Shaping a minibinder against an Eco29kI family endonuclease

The starting design is a helical, 70-residue minibinder with no reliably predicted resting place on its target, an Eco29kI family restriction endonuclease from Streptomyces. Every structure and binding verdict here comes from computation rather than measurement.

Target sequence: MTTPSTLSSWAESEPPPAPPRRKPKPASWMDSAQRHEEYNPLDLENLGRSVEAQLLRRPIEPLASIAPTLGAGVYAIYYSGPHPLYTPIAEPFGGTPIYVGQARREGERKGTTDLNAPTRALFDRLEEHKDSIEQVARLDSDLDIQFFHARYLVAIEAFVSLAERVMIRHYRPVWNTVVDGFGNHNPGAGRFDKQARPAWDDLHPGRWWSHPKRMKKPSARSPEQSRQLIKAHFVGVPAQVTSEDATL

Starting binder: RRRRRRSRFDWERALDEIADLFEAILANRGSGSEAERQQLIARARQLMAKYPDNPEAQEILRAFLRALEQ

I60W with R66I, both in the binder's third helix: keep or toss? Toss; predicted binding worsens. Neither the start nor this mutant settles convincingly on the target, so contacts cannot explain the difference.

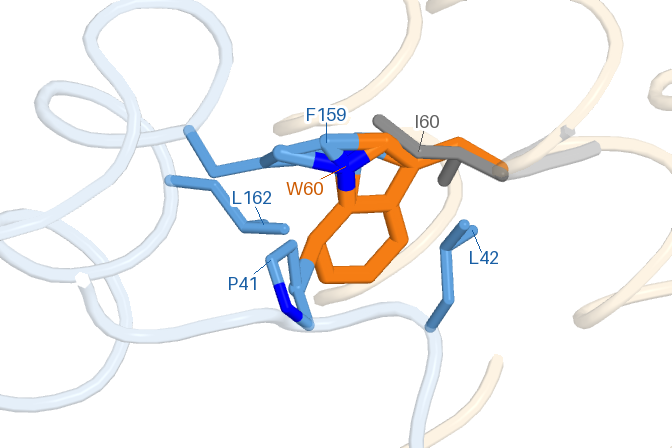
I60W near target P41, L42, F159 and L162, with the old binder laid onto the new pose (old side chain gray, new orange, target blue). Throughout, dashed lines are the polar contacts of just the one model drawn; some don't hold up in repeat predictions, and the text doesn't count them.

What are A19V and F64M likely to do to binding? Likely enhance it greatly. The previously unplaced binder now has a defined site. In its first helix, V19 rests against target R165, V166 and R169, while in its third, M64 meets target L42. Both plausibly bury nonpolar surface, though neither can be credited alone. This mutant becomes the current lead.

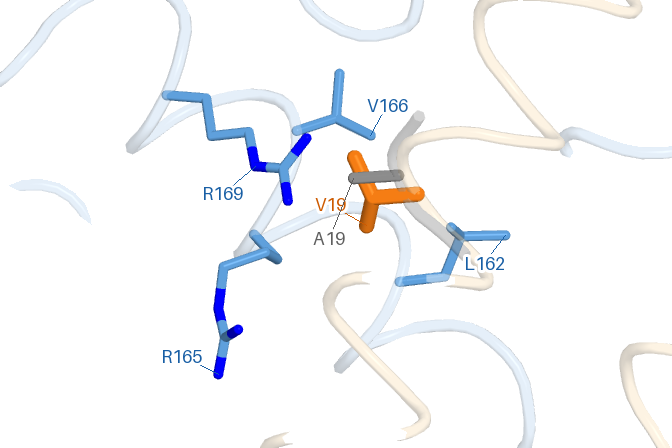
A19V with target L162, R165, V166 and R169.

Up, down or flat: where does R29D send predicted binding? Far down. Binder R29 lies against target L47 and hydrogen-bonds to the backbone of target L44. Aspartate still touches that L47 but bonds to the target's G48 backbone instead, and binder E23 gains a salt bridge to target R169. Arginine's reach and hydrogen-bond donors probably suit this spot better.

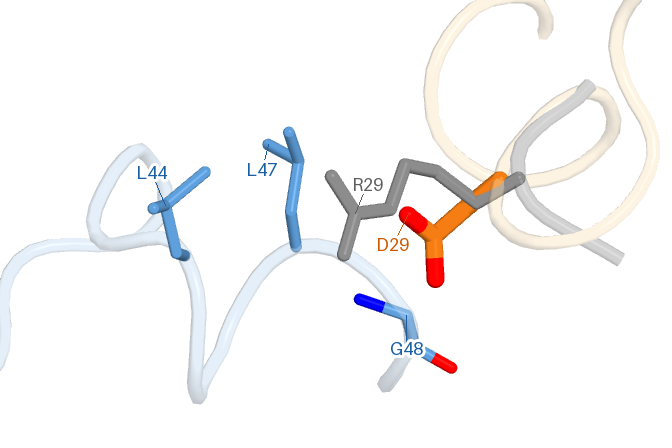
R29D with target L44, L47 and G48.

Should we keep or toss L26F with M64R? Toss; modelled binding worsens sharply, and the placement becomes uncertain. Binder L26 and M64 normally cover target L47 and L42, respectively. A bulky ring may fit poorly against one leucine, or a charge against the other.

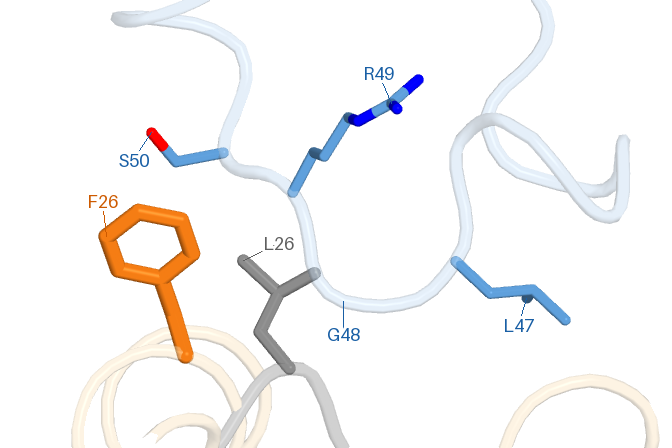
L26F with target L47, G48, R49 and S50.

What would you expect E12K, I18V and E59Q to do to binding? Likely diminish it greatly. Binder position 18 still grazes target L162, and position 59 still meets target A158. But binder E12's salt bridge with target R165 gives way to two neighboring positive charges. Repulsion is the likeliest culprit, despite a new bridge from binder E23 to target R169.

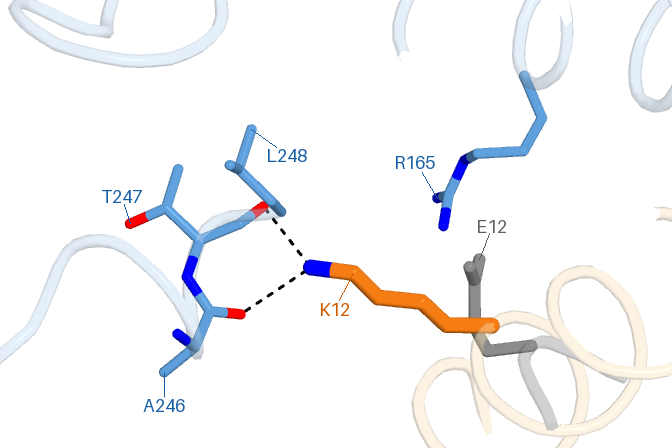
E12K with target R165, A246, T247 and L248.

Does predicted binding go up, go down or stay flat with D16G and E23N? Steeply down, leaving no dependable pose. In the current lead, D16 forms salt bridges with target R165 and R169, whereas E23 only brushes target V166. Glycine removes that bridging charge and may also loosen the helix.

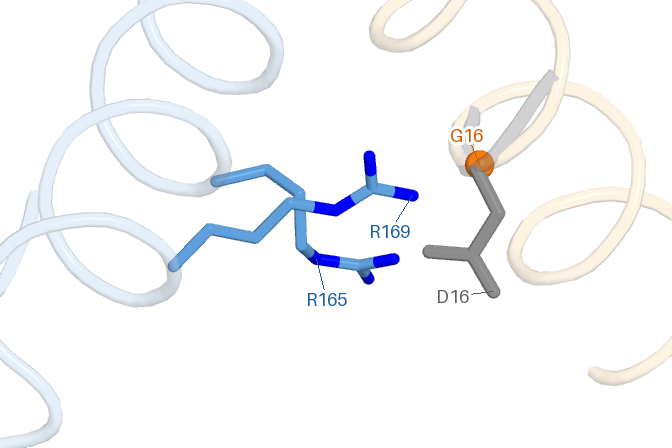
D16G laid onto the earlier pose, with target R165 and R169.

L15Y plus I25V: keep or toss? Toss; computed binding is much worse, with no clear docking position. Binder L15 had nestled against target S161 and R165, and binder I25 had skimmed target L47. Tyrosine may be too large for its space, though the substitutions are not tested separately.

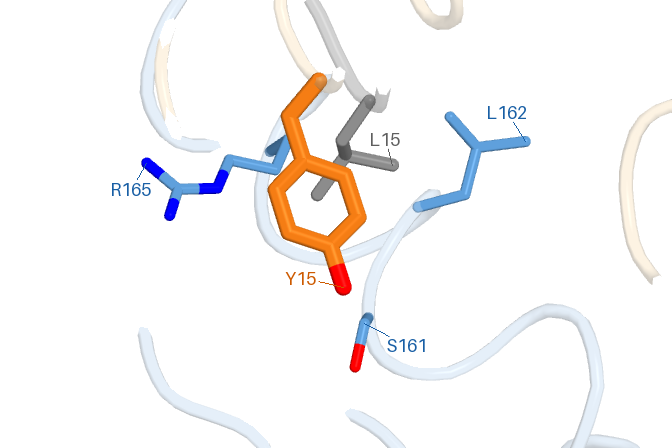
L15Y with target S161, L162 and R165.

What's F22Y likely to do to binding? Likely enhance it. Either ring sits among target P41, L42, V51, L162 and V166, so tyrosine preserves the hydrophobic packing while adding a hydroxyl. Binder E23 also gains its bridge to target R169, but losing mutants have that too, so the contacts do not fully explain the gain. Y22 joins the current lead.

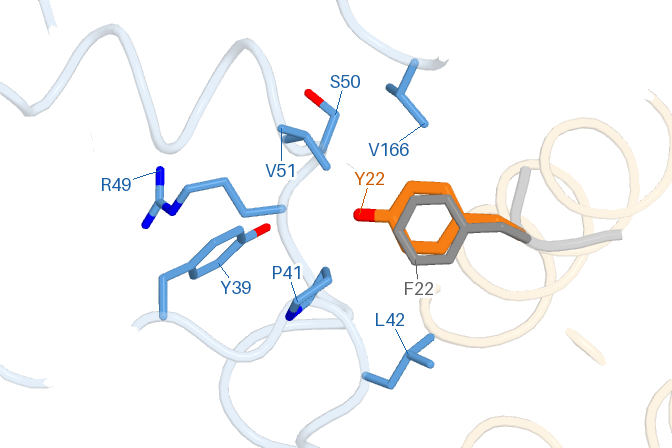
F22Y with target Y39, P41, L42, R49, S50, V51 and V166.

Up, down or flat for A63G with Q70M? Predicted binding goes far down, and the pose becomes unreliable. Binder A63 had touched target F159, and Q70, at the binder's tip, target L44. Glycine may cost both a small hydrophobic contact and helix stability, though methionine could share the blame.

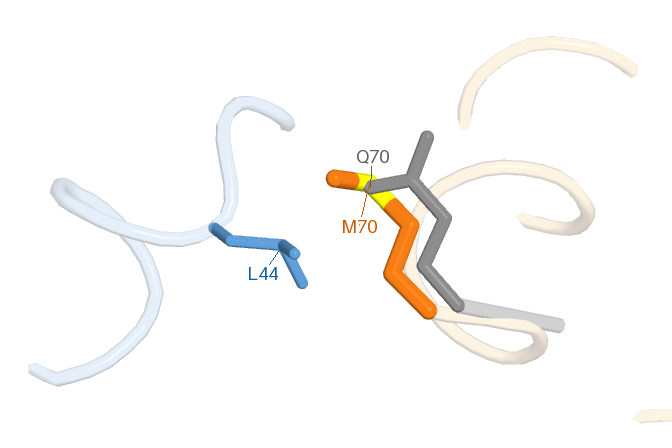
Q70M laid onto the earlier pose, with target L44.

Would you keep or toss I18M with N54A? Keep; predicted binding improves, and both enter the current lead. Binder position 18 only grazes target L162 before and after, while loop position 54 makes no lasting contact either way. Binder Y22 gains a hydrogen bond to the backbone of target V51, suggesting an indirect adjustment of fit.

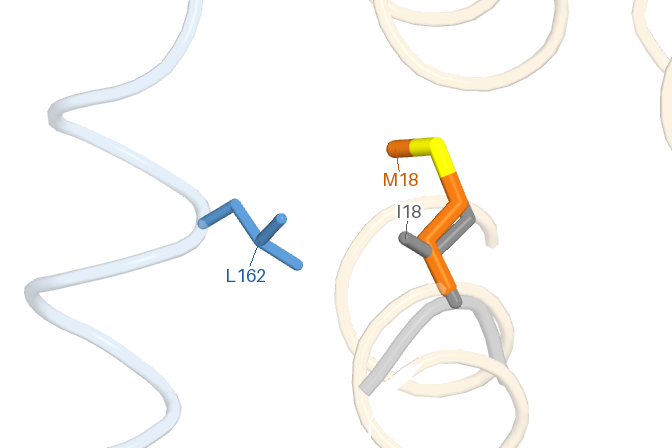
I18M with target L162.

How are V19M, E56Q and Q70V likely to affect binding? Likely diminish it severely, with no trustworthy placement. Methionine may crowd the spot binder V19 fills against target R165, V166 and R169. Glutamine lacks the charge that paired binder E56 with target R104, and valine shortens the side chain that met target L44. Any of these could contribute.

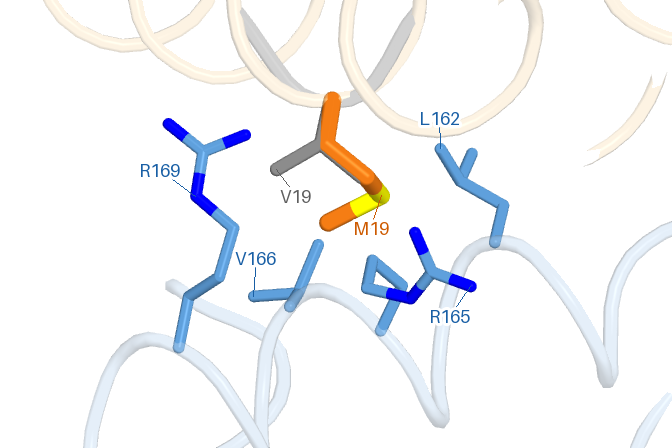
V19M laid onto the earlier pose, with target L162, R165, V166 and R169.

Try L15V, D20Q and L26R: up, down or flat? Far down in modelled binding, and no firm pose remains. Valine shortens binder L15, which lay against target S161 and R165. Glutamine cannot reproduce binder D20's salt bridge to target R169. Arginine puts a charge where binder L26 met target L47 and S50. Each is a plausible liability.

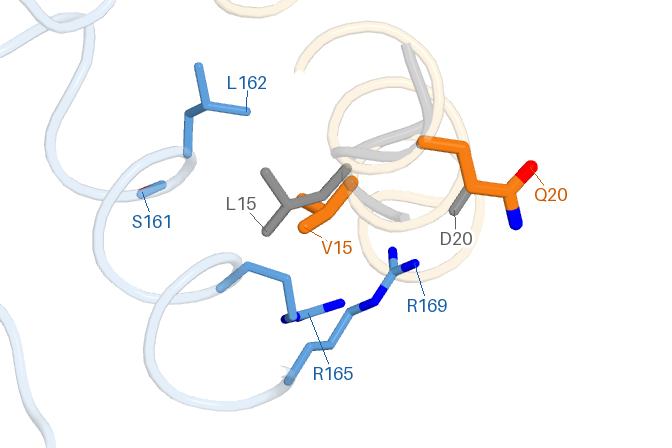
L15V and D20Q laid onto the earlier pose, with target S161, L162, R165 and R169.

E12D, I25M and G30Q: keep or toss? Keep; computed binding improves, and the current lead takes all three. Binder D12 retains the salt bridge to target R165 and adds a backbone hydrogen bond to it. Binder M25 touches target L47 more lightly than isoleucine did. Position 30 has no steady contact either way, though replacing glycine may firm up the binder's helix.

Elsewhere, binder D16 gains a bridge to target R169, and binder Y22 and R29 pick up target L47 and L44, respectively. Binder W11 leaves target S161, and Y22 leaves target L162. The benefit may lie in this overall resettling.

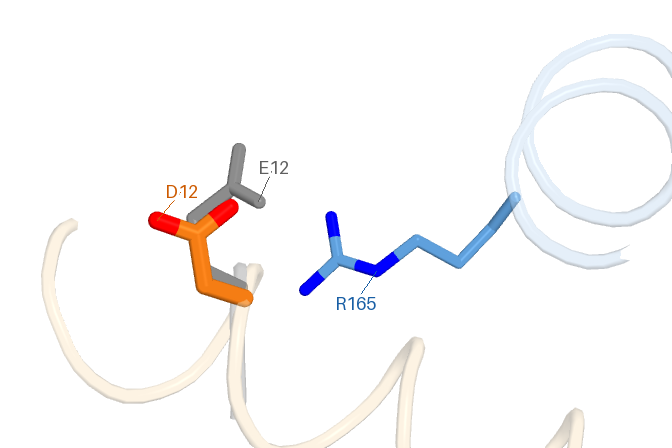
E12D with target R165.

What are E59D and I60K likely to do to binding? Likely diminish it greatly. The shorter acid loses touch with target A158. Binder I60 had lain against target F159 and L162; lysine keeps only the former and hydrogen-bonds to the target's A158 backbone. Three other links disappear: binder D16's bridge to target R169, binder Y22's hydrogen bond to target V51, and binder A63's contact with target L42. A charge on this oily patch may disturb both helices.

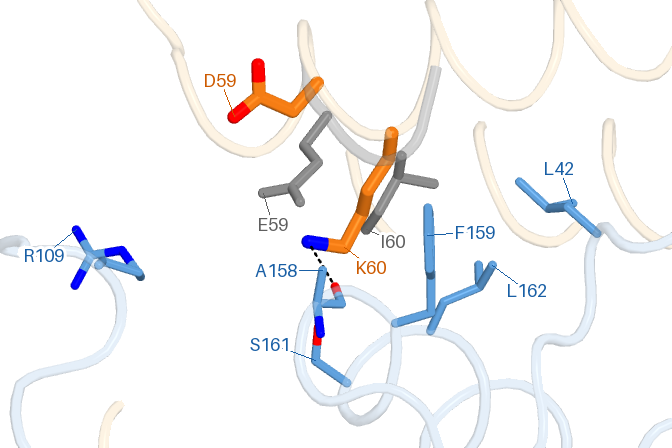
I60K and E59D with target L42, R109, A158, F159, S161 and L162.

Up, down or flat with D16L, V19M and D20N? Predicted binding goes far down, and the binder has no settled position. Two acids that paired with target R165 or R169 are gone, and a longer side chain replaces the valine beside target V166. Lost attraction and crowding are both reasonable explanations.

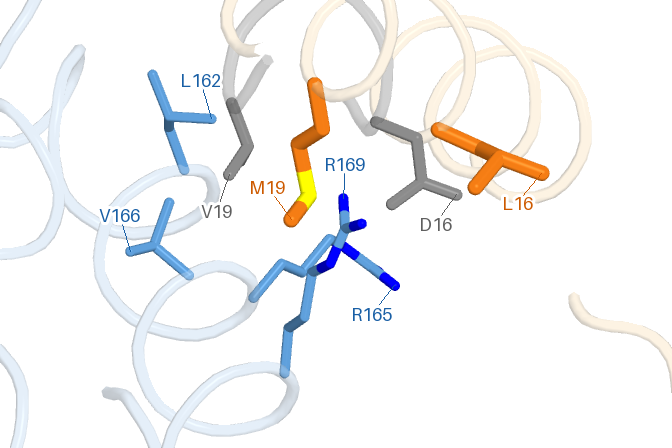
V19M and D16L with target L162, R165, V166 and R169.

The best design overall carries E12D, I18M, A19V, F22Y, I25M, G30Q, N54A and F64M. It has a confidently modelled interface and is predicted to bind far better than the start.

Final binder: RRRRRRSRFDWDRALDEMVDLYEAMLANRQSGSEAERQQLIARARQLMAKYPDAPEAQEILRAMLRALEQ

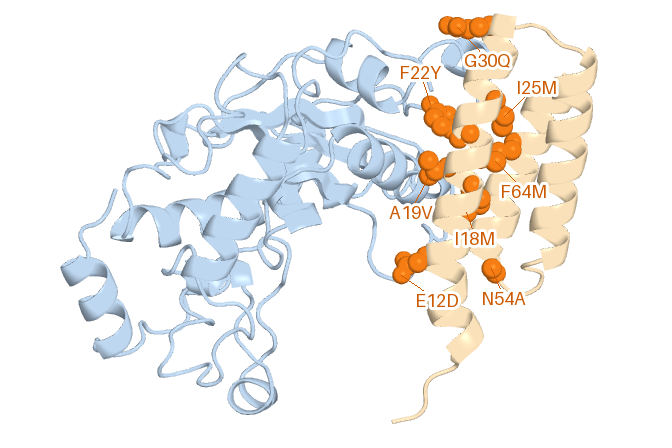
The final complex, with the target pale blue, the binder pale orange and side chains that differ from the start as orange spheres.

For this target, the predictions favor hydrophobic packing flanked by acids. On the binder's first helix, acids at 12, 16, 20 and 23 face target R165 and R169, with a compact valine at 19 and a leucine at 15 among them. Binder Y22 fills the nonpolar patch around target P41, L42 and V51 and adds a hydrogen bond. Binder L26 covers target L47, and binder R29 reaches the target's L44 backbone.

On the third helix, the predictions favor nonpolar I60, A63 and M64 over target L42, F159 and L162, with an acid at binder position 56 facing target R104. They disfavor an acid at binder position 29. Judging from combined substitutions, they also argue against removing or reversing the acids, charging the hydrophobic contacts, enlarging binder positions 15 or 19, and introducing glycine into either contacting helix.